# Designing an antibody Fv against a DUF1858 domain-containing protein

Target, a DUF1858 domain-containing protein from Bacillota: MSEKKGETITGSWPIFRVLQIYPEAREVFQNHGMPCSDCMASVNESIAQGARMHGLDLTKLLVDLNNLWEGE

Starting Fv, numbered sequentially along each chain: VH: QVQLQETGGGLVQPGASMKLSCKASGFTPKHLVLYWVRQRPGQGLEWVAWIVMDIDATDYNDKVKGRATITRDTSSNTAYLQMSSLTSEDTAVYYCARYVRGLDYWGQGTTVTVSS VL: DIVLTQTPLTLPVSPGQRATISCRASQSGGRYSSSNLQWYQQKPGQPPKLLVYWASRLASGVPARFSGSGSGTDFTLTIHPVEPEDFATYFCQQYPNFHITFGGGTKLEIK

Predicted starting complex, target first:
């Protein structure tokens, strides 16, 4: 699976991959209550796993993450 | 260009219901997150309800829970706010606004006046 | 719930001067170093206009004389130099988990 800019971000995406493509995702994670992505315990932790660990609403998190791409 | 247009305001009697519309047009993000935000005369801003249009996810300010319902018509890209049991506390300009990194687009507002 | 307290309520300044507006949250909107605070400008008879998002990022088309700073519970909007078109009311706002809290507003007035 290839995670690329403009593609739909899903819960299966690794957190570090989202941060590589969208550096502003750091603020989105923090604003939802997930501590700093640089503090991740595993390089391959997925968005869904992180949301579960922190008791976050995955749907709301994904809405804000996907809106980081503005198109043009 | 993104445009938001509110309609449905006017003079209503206490205890009555209202239904406001917010039509969104133009380019939208992957998820259209719309807020109803109201402003009482000479006062600040207060969120009322939100919807994520494509998912049909909604929530309400506690001050209006139980008497507010937000719905949508995806074919016309329109959100609706219905409120019942209106009181003078509900007199305000009602704005529809899109949330992307902040409320970056606002409609011009529609005024609801609740008077006996 | 977070309460956002803005100071001052009214700020008289002359064009060309610096204006500094403060917003204090009743608790950190992010115990995780959140900077999710927005600033809006509103002129009479108009909807608010987004100026700053995430504490310090300028929205598209906003002049560089506006700047935001802060994190945690203390946030600042600075206008330097103040221009005649900047006399308006300014609101701060936070967005914890889709819930929105607004500050009470600061009216920037000509001195």
């Amino acid at each position: 699976m290839s995670e690329k800019k403009g593609e739909t971000i899903t819960g299966s995406w690794p957190i570090f991959r989202v941060l590589q493509i969208y550096p502003e995702a750091r603020e989105v994670f923090q604003n939802h209550g997930m501590p700093c992505s640089d503090c991740m315990a595993s390089v391959n932790e997925s968005i869904a796993q992180g949301a579960r660990m922190h008791g976050l609403d995955l749907t709301k998190l994904l809405v804000d993450l996907n809106n980081l791409w503005e198109g043009e | 260009q993104v445009q938001l247009q509110e309609t449905g305001g006017g003079l209503v009697q206490p205890g009555a219901s209202m239904k406001l519309s917010c039509k969104a047009s133009g380019f939208t993000p992957k998820h259209l997150v719309l807020y109803w935000v109201r402003q009482r005369p000479g006062q600040g801003l207060e969120w009322v309800a939100w919807i994520v249009m494509d998912i049909d996810a909604t929530d309400y300010n506690d001050k209006v829970k139980g008497r507010a319902t937000i719905t949508r018509d995806t074919s016309s890209n329109t959100a609706y706010l219905q409120m019942s049991s209106l009181t003078s506390e509900d007199t305000a300009v009602y704005y529809c606004a899109r949330y992307v990194r902040g409320l970056d687009y606002w409609g011009q507002g529609t005024t609801v006046t609740v008077s006996s | 719930d977070i309460v956002l307290t803005q100071t001052p309520l009214t700020l008289p300044v002359s064009p060309g001067q610096r204006a500094t507006i403060s917003c204090r949250a009743s608790q950190s909107g992010g115990r995780y170093s959140s900077s999710n605070l927005q600033w809006y400008q509103q002129k009479p008879g108009q909807p608010p206009k987004l100026l700053v998002y995430w504490a310090s990022r300028l929205a598209s088309g906003v002049p560089a004389r506006f700047s935001g700073s802060g994190s945690g519970t203390d946030f600042t909007l600075t206008i330097h130099p103040v221009e005649p078109e900047d006399f308006a009311t300014y609101f701060c706002q936070q967005y914890p988990n889709f819930h929105i809290t607004f500050g009470g507003g600061t009216k920037l007035e000509i001195k």

All structures and outcomes described here were computed, not measured.

## CDR-L3, CDR-H3 and CDR-H1

The first design, VL F98E, was predicted to perform far worse than the starting template. In CDR-L3, VL Phe98 had packed against target Lys60, Val63 and Asp64; with glutamate, no reliable complex emerged. Losing the ring and placing an acid near target Asp64 were both plausible causes.

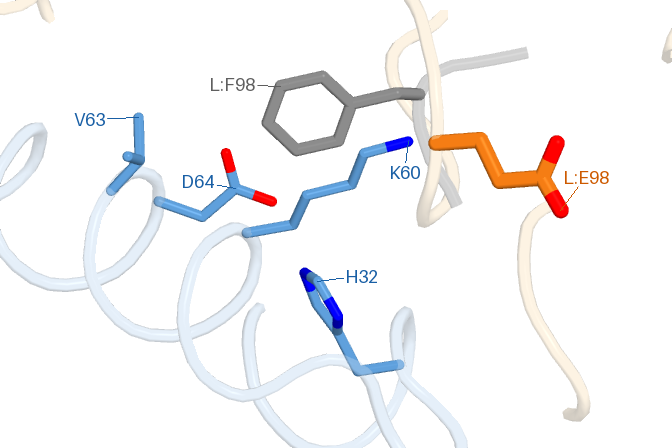
VL F98E near target Lys60, Val63 and Asp64, with the old side chain gray, the new one orange and target residues blue. These views use one predicted model apiece and draw its polar contacts as dashes; the description keeps to bonds found in a majority of the models.

Together, VH Y99D and V100L rendered the binder far less potent in the prediction. Both original CDR-H3 residues had only grazed target Asn67, yet the new design could not be placed confidently. Those light contacts did not explain the loss, and neither swap could be blamed alone.

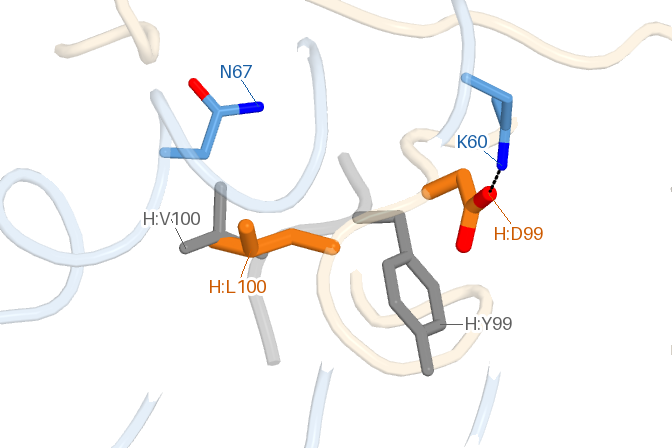
VH Y99D and V100L with target Lys60 and Asn67.

When VH P29S was introduced into CDR-H1, predicted binding improved, and this design became the template. Proline had packed against target Asn67, whereas serine scarcely reached it. The contacts therefore offered no explanation, although removing proline's backbone constraint may have let the loop settle better.

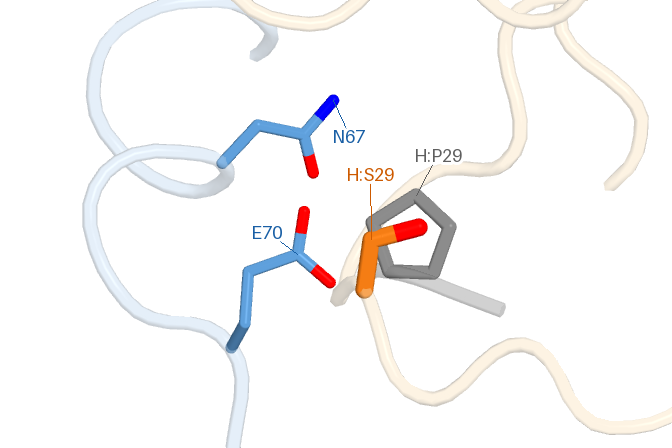
VH P29S beside target Asn67 and Glu70.

VH V100N left the Fv a stronger predicted binder and was carried forward too. Valine had simply rested against target Asn67. Asparagine kept that packing and added hydrogen bonds to the backbone of target Asn67 and to target Glu70, suggesting that a small amide suited this polar site.

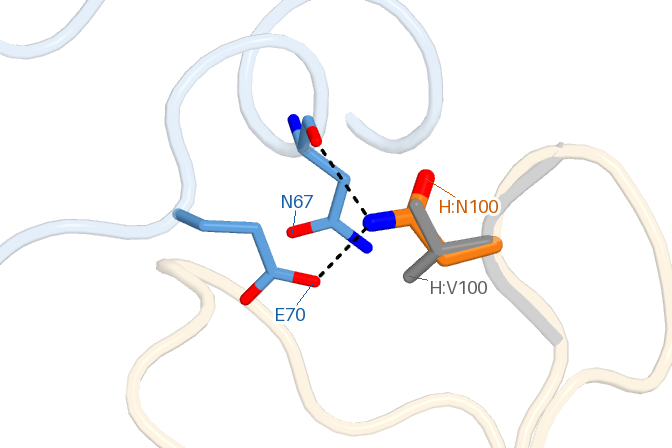
VH V100N with target Asn67 and Glu70.

## The VL framework and the surrounding loops

The VL Y53R design was predicted to perform worse than the template. This framework tyrosine had brushed target Glu24, but arginine found no lasting partner despite the opposite charge. Elsewhere, VL Tyr95 engaged target Asp64, while hydrogen bonds from VH Arg101 to the target Leu68 backbone and from VL Asn97 to target Lys60 disappeared. That rearrangement may have cost more than it gained.

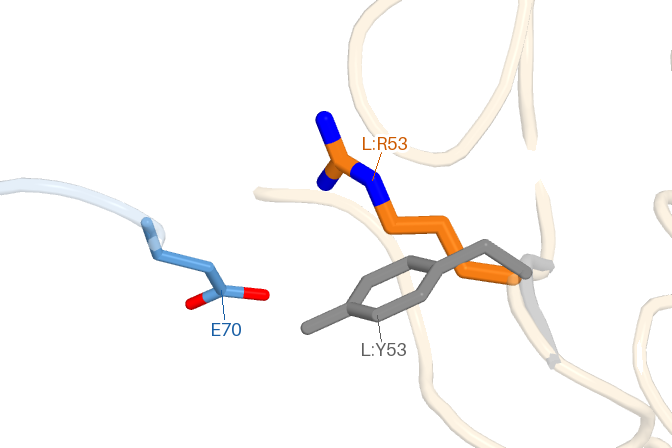
VL Y53R with target Glu70, the old binder overlaid on the new pose.

Combining VH S29L with VL F98Y sharply reduced predicted potency. The serine had lain lightly against target Asn67, Trp69 and Glu70, and the phenylalanine had covered target Lys60, Val63 and Asp64. Both swaps added bulk, but with no dependable pose their effects could not be separated.

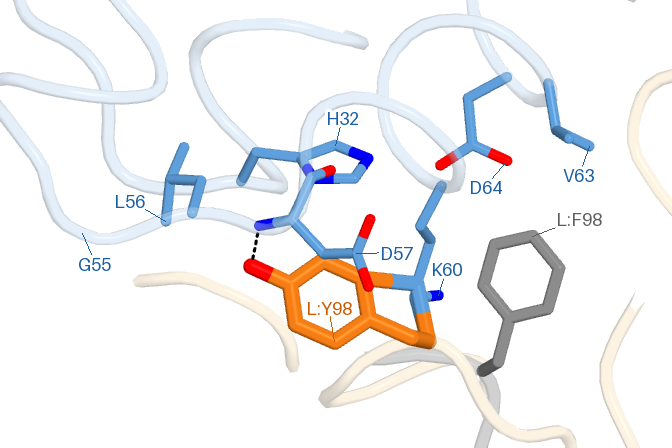
VL F98Y with target residues including Lys60, Val63 and Asp64.

With VL Y32F in CDR-L1, computed binding stayed about the same, and the template was retained. Tyrosine had packed on target Gly33 and Pro35; phenylalanine lay against target Asn31 and His32 instead. The hydroxyl appeared dispensable.

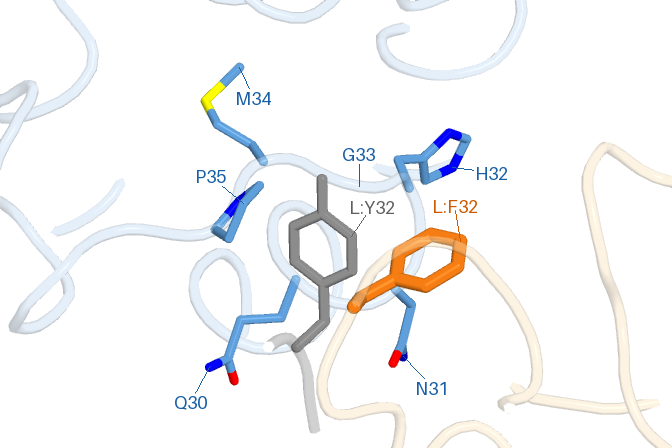
VL Y32F beside target Asn31, His32, Gly33 and Pro35.

## Around target Glu70

VH R98H left the Fv a much weaker predicted binder. This CDR-H3 arginine had formed a salt bridge with target Glu70, whereas histidine, shorter and mostly uncharged, made no stable contact. VH Thr28 also lost its hydrogen bond to the target Glu70 backbone, and VH Asn100 its packing on target Asn67. The arginine thus seemed to anchor several neighboring interactions.

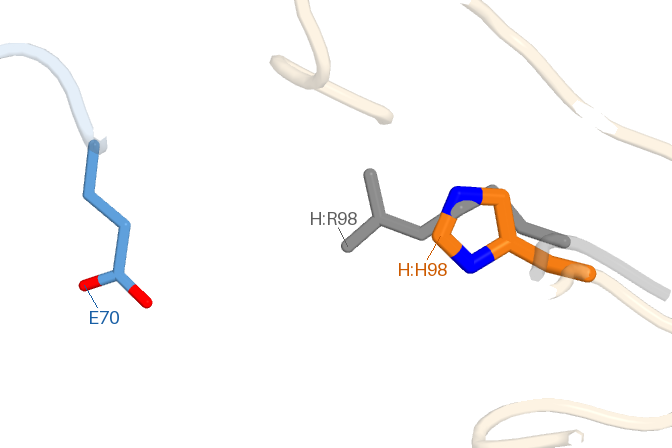
VH R98H and target Glu70.

The VH T28V design performed on a par with the template in the prediction and was not kept. Valine, similar in shape but lacking a hydroxyl, gave up the hydrogen bond to the target Glu70 backbone and merely skimmed target Trp69, Glu70 and Gly71. That bond apparently contributed little by itself.

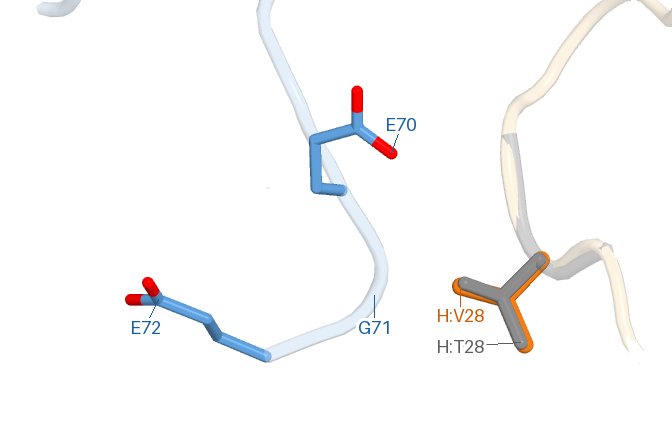
VH T28V near target Glu70, Gly71 and Glu72.

## CDR-L1 and the CDR3 loops

VL S35N made the binder neither more nor less potent in the model and was set aside. Serine had held no consistent contact, while the longer asparagine hydrogen-bonded to target Glu27. An exposed bond of this kind may only replace one made with water.

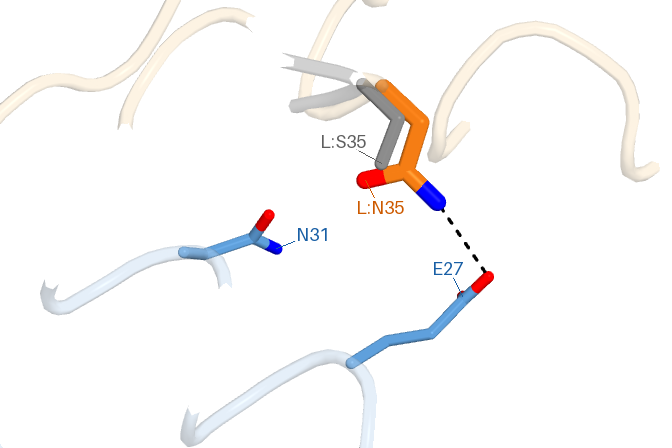
VL S35N with target Glu27 and Asn31.

When VL Y95M and F98Y were introduced together, predicted binding weakened greatly. VL Tyr95 had only just reached target Asp64, which VL Phe98 also covered along with target Lys60 and Val63. No credible pose remained to show which CDR-L3 swap was responsible.

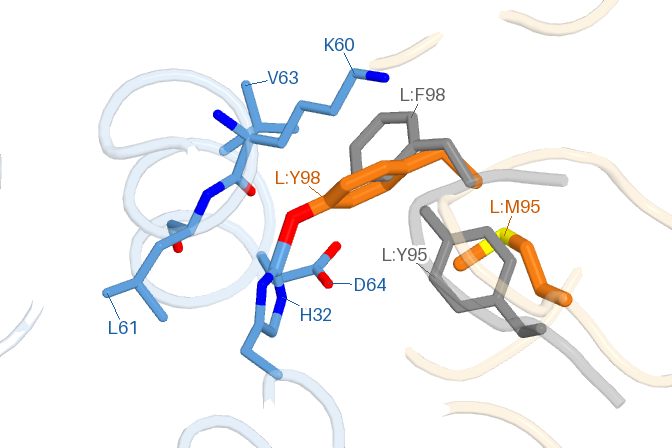
VL Y95M and F98Y near target Lys60, Val63 and Asp64.

VL S33G left an equally good predicted binder, so the template stood. Serine had made glancing contact with target Asn31 and glycine made none that persisted, suggesting little reliance on this side chain.

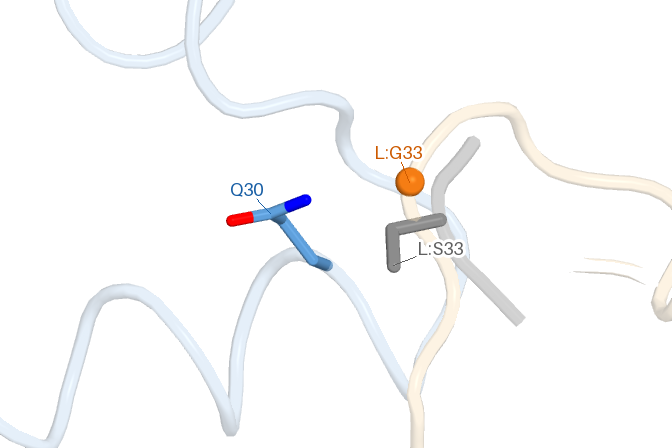
VL S33G near target Gln30.

The VL Y32T design likewise matched the template in computed performance and was not adopted. Threonine gave up the ring's packing on target Gly33 and Pro35, while VL Tyr95 gained a hydrogen bond to target Asp64. Even the ring seemed optional, unless that gain masked its loss.

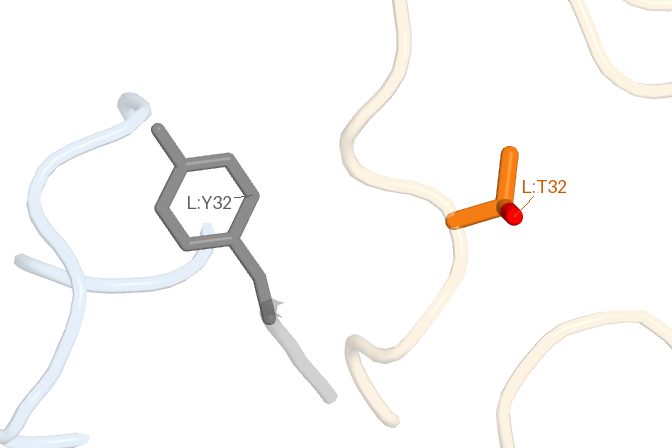
VL Y32T, with the old binder overlaid on the new pose and no target residue near enough to draw.

Together, VH Y99H and VL Y95R rendered the binder more potent in the prediction, and both entered the template. At VL position 95, arginine turned a marginal contact with target Asp64 into a salt bridge. VH His99 lightly touched target Asp64 as well as Asn67, which its predecessor had grazed. VH Lys30 also gained a hydrogen bond to target Thr8, while VL Tyr32 left target Gly33. Charge pairing was an attractive explanation, but neither swap was tested alone.

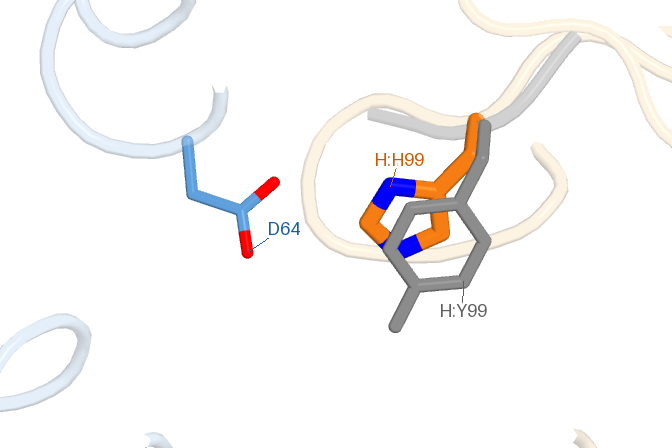
VH Y99H and target Asp64.

## Aromatic positions in CDR-H1, CDR-L1 and CDR-L3

With VH H31Y, predicted binding was essentially unchanged, and histidine was retained. Tyrosine preserved the packing on target Val63 and the backbone hydrogen bond to target Asn67, and also reached target Asn66. Added packing may have been offset by the loss of hydrogen bonds from VH Thr28 and Lys30 to target Glu70 and Thr8, respectively.

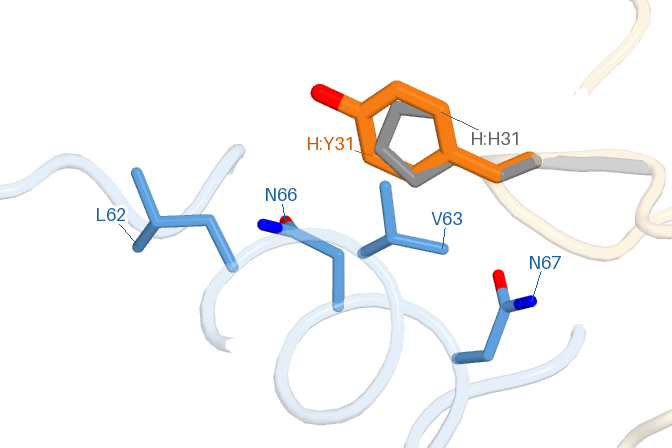
VH H31Y among target Leu62, Val63, Asn66 and Asn67.

VL Y32L left the Fv no better or worse as a predicted binder and was not kept. Tyrosine by then only brushed target Asn31, and leucine similarly brushed target Gln30. As with phenylalanine and threonine, the result pointed to a permissive edge position.

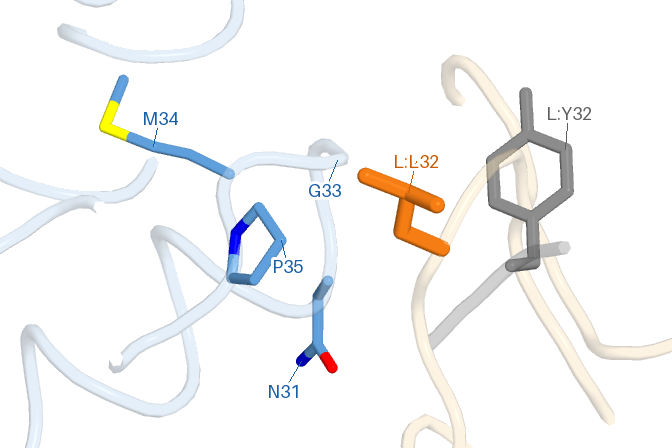
VL Y32L near target Asn31, Gly33 and Pro35.

On its own, VL F98Y was predicted to perform on a par with the template, which stayed in place. Tyrosine still packed on target Lys60 and Asp64, though no longer on Val63, and hydrogen-bonded to the Lys60 backbone and to Asp64. Other contacts shifted both ways: VH Arg101 gained a salt bridge with target Glu70, while VH Lys30 lost its hold on target Asn66 and Asn67. This tolerance cast suspicion on the partner swaps in the earlier F98Y pairs, although those had been made on a different template.

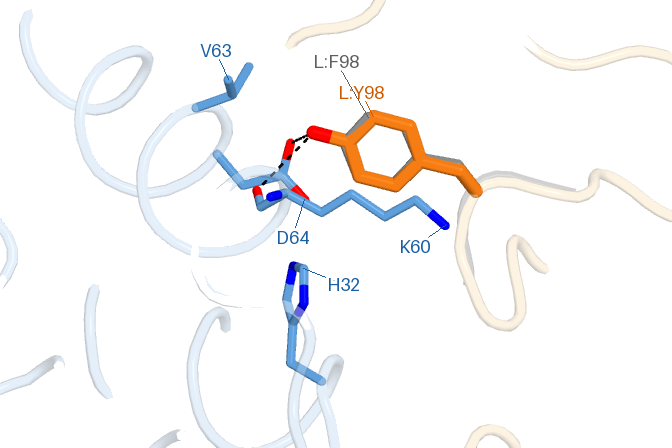
VL F98Y with target Lys60, Val63 and Asp64.

## What the target wants

The best design carried VH P29S, Y99H and V100N with VL Y95R. It was predicted to bind far better than the starting Fv, with a confidently modelled interface.

Final sequence: VH: QVQLQETGGGLVQPGASMKLSCKASGFTSKHLVLYWVRQRPGQGLEWVAWIVMDIDATDYNDKVKGRATITRDTSSNTAYLQMSSLTSEDTAVYYCARHNRGLDYWGQGTTVTVSS VL: DIVLTQTPLTLPVSPGQRATISCRASQSGGRYSSSNLQWYQQKPGQPPKLLVYWASRLASGVPARFSGSGSGTDFTLTIHPVEPEDFATYFCQQRPNFHITFGGGTKLEIK

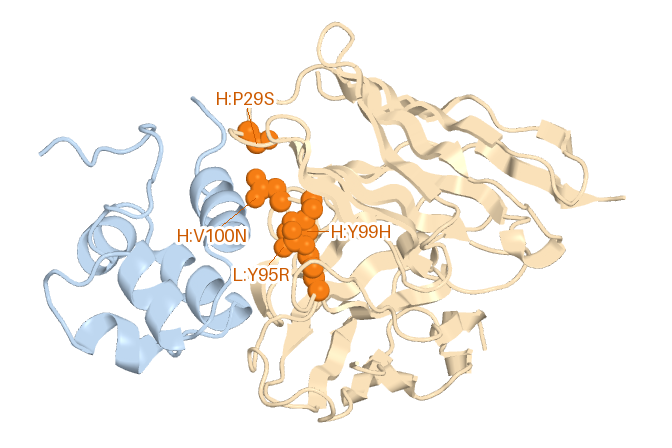
The final complex, with the target pale blue, the binder pale orange and side chains that differ from the start as orange spheres.

The predictions favored arginines that could reach the target's acids: VH Arg98 for Glu70, VH Arg101 for Glu24, VL Arg57 for Glu24 and Glu27, and VL Arg95 for Asp64. Only VH Arg98 was probed by a single swap. Around target Asn67 and Glu70, they favored small polar side chains, namely serine at VH 29 and asparagine at VH 100.

Aromatic rings supplied much of the modelled packing. Phenylalanine or tyrosine suited VL 98 against target Lys60 and Asp64, and histidine or tyrosine suited VH 31 against target Val63. VH Trp50 on target Lys60 and VL Trp54 on target Glu24, Glu27 and Val28 were never varied. VL 32, 33 and 35 and VH 28 tolerated the swaps tried without benefit.

The predictions argued against glutamate at VL 98, histidine at VH 98 and arginine at VL 53, where positive charge found no partner. They also disfavored three pairs: VH Y99D with V100L, VH S29L with VL F98Y, and VL Y95M with F98Y.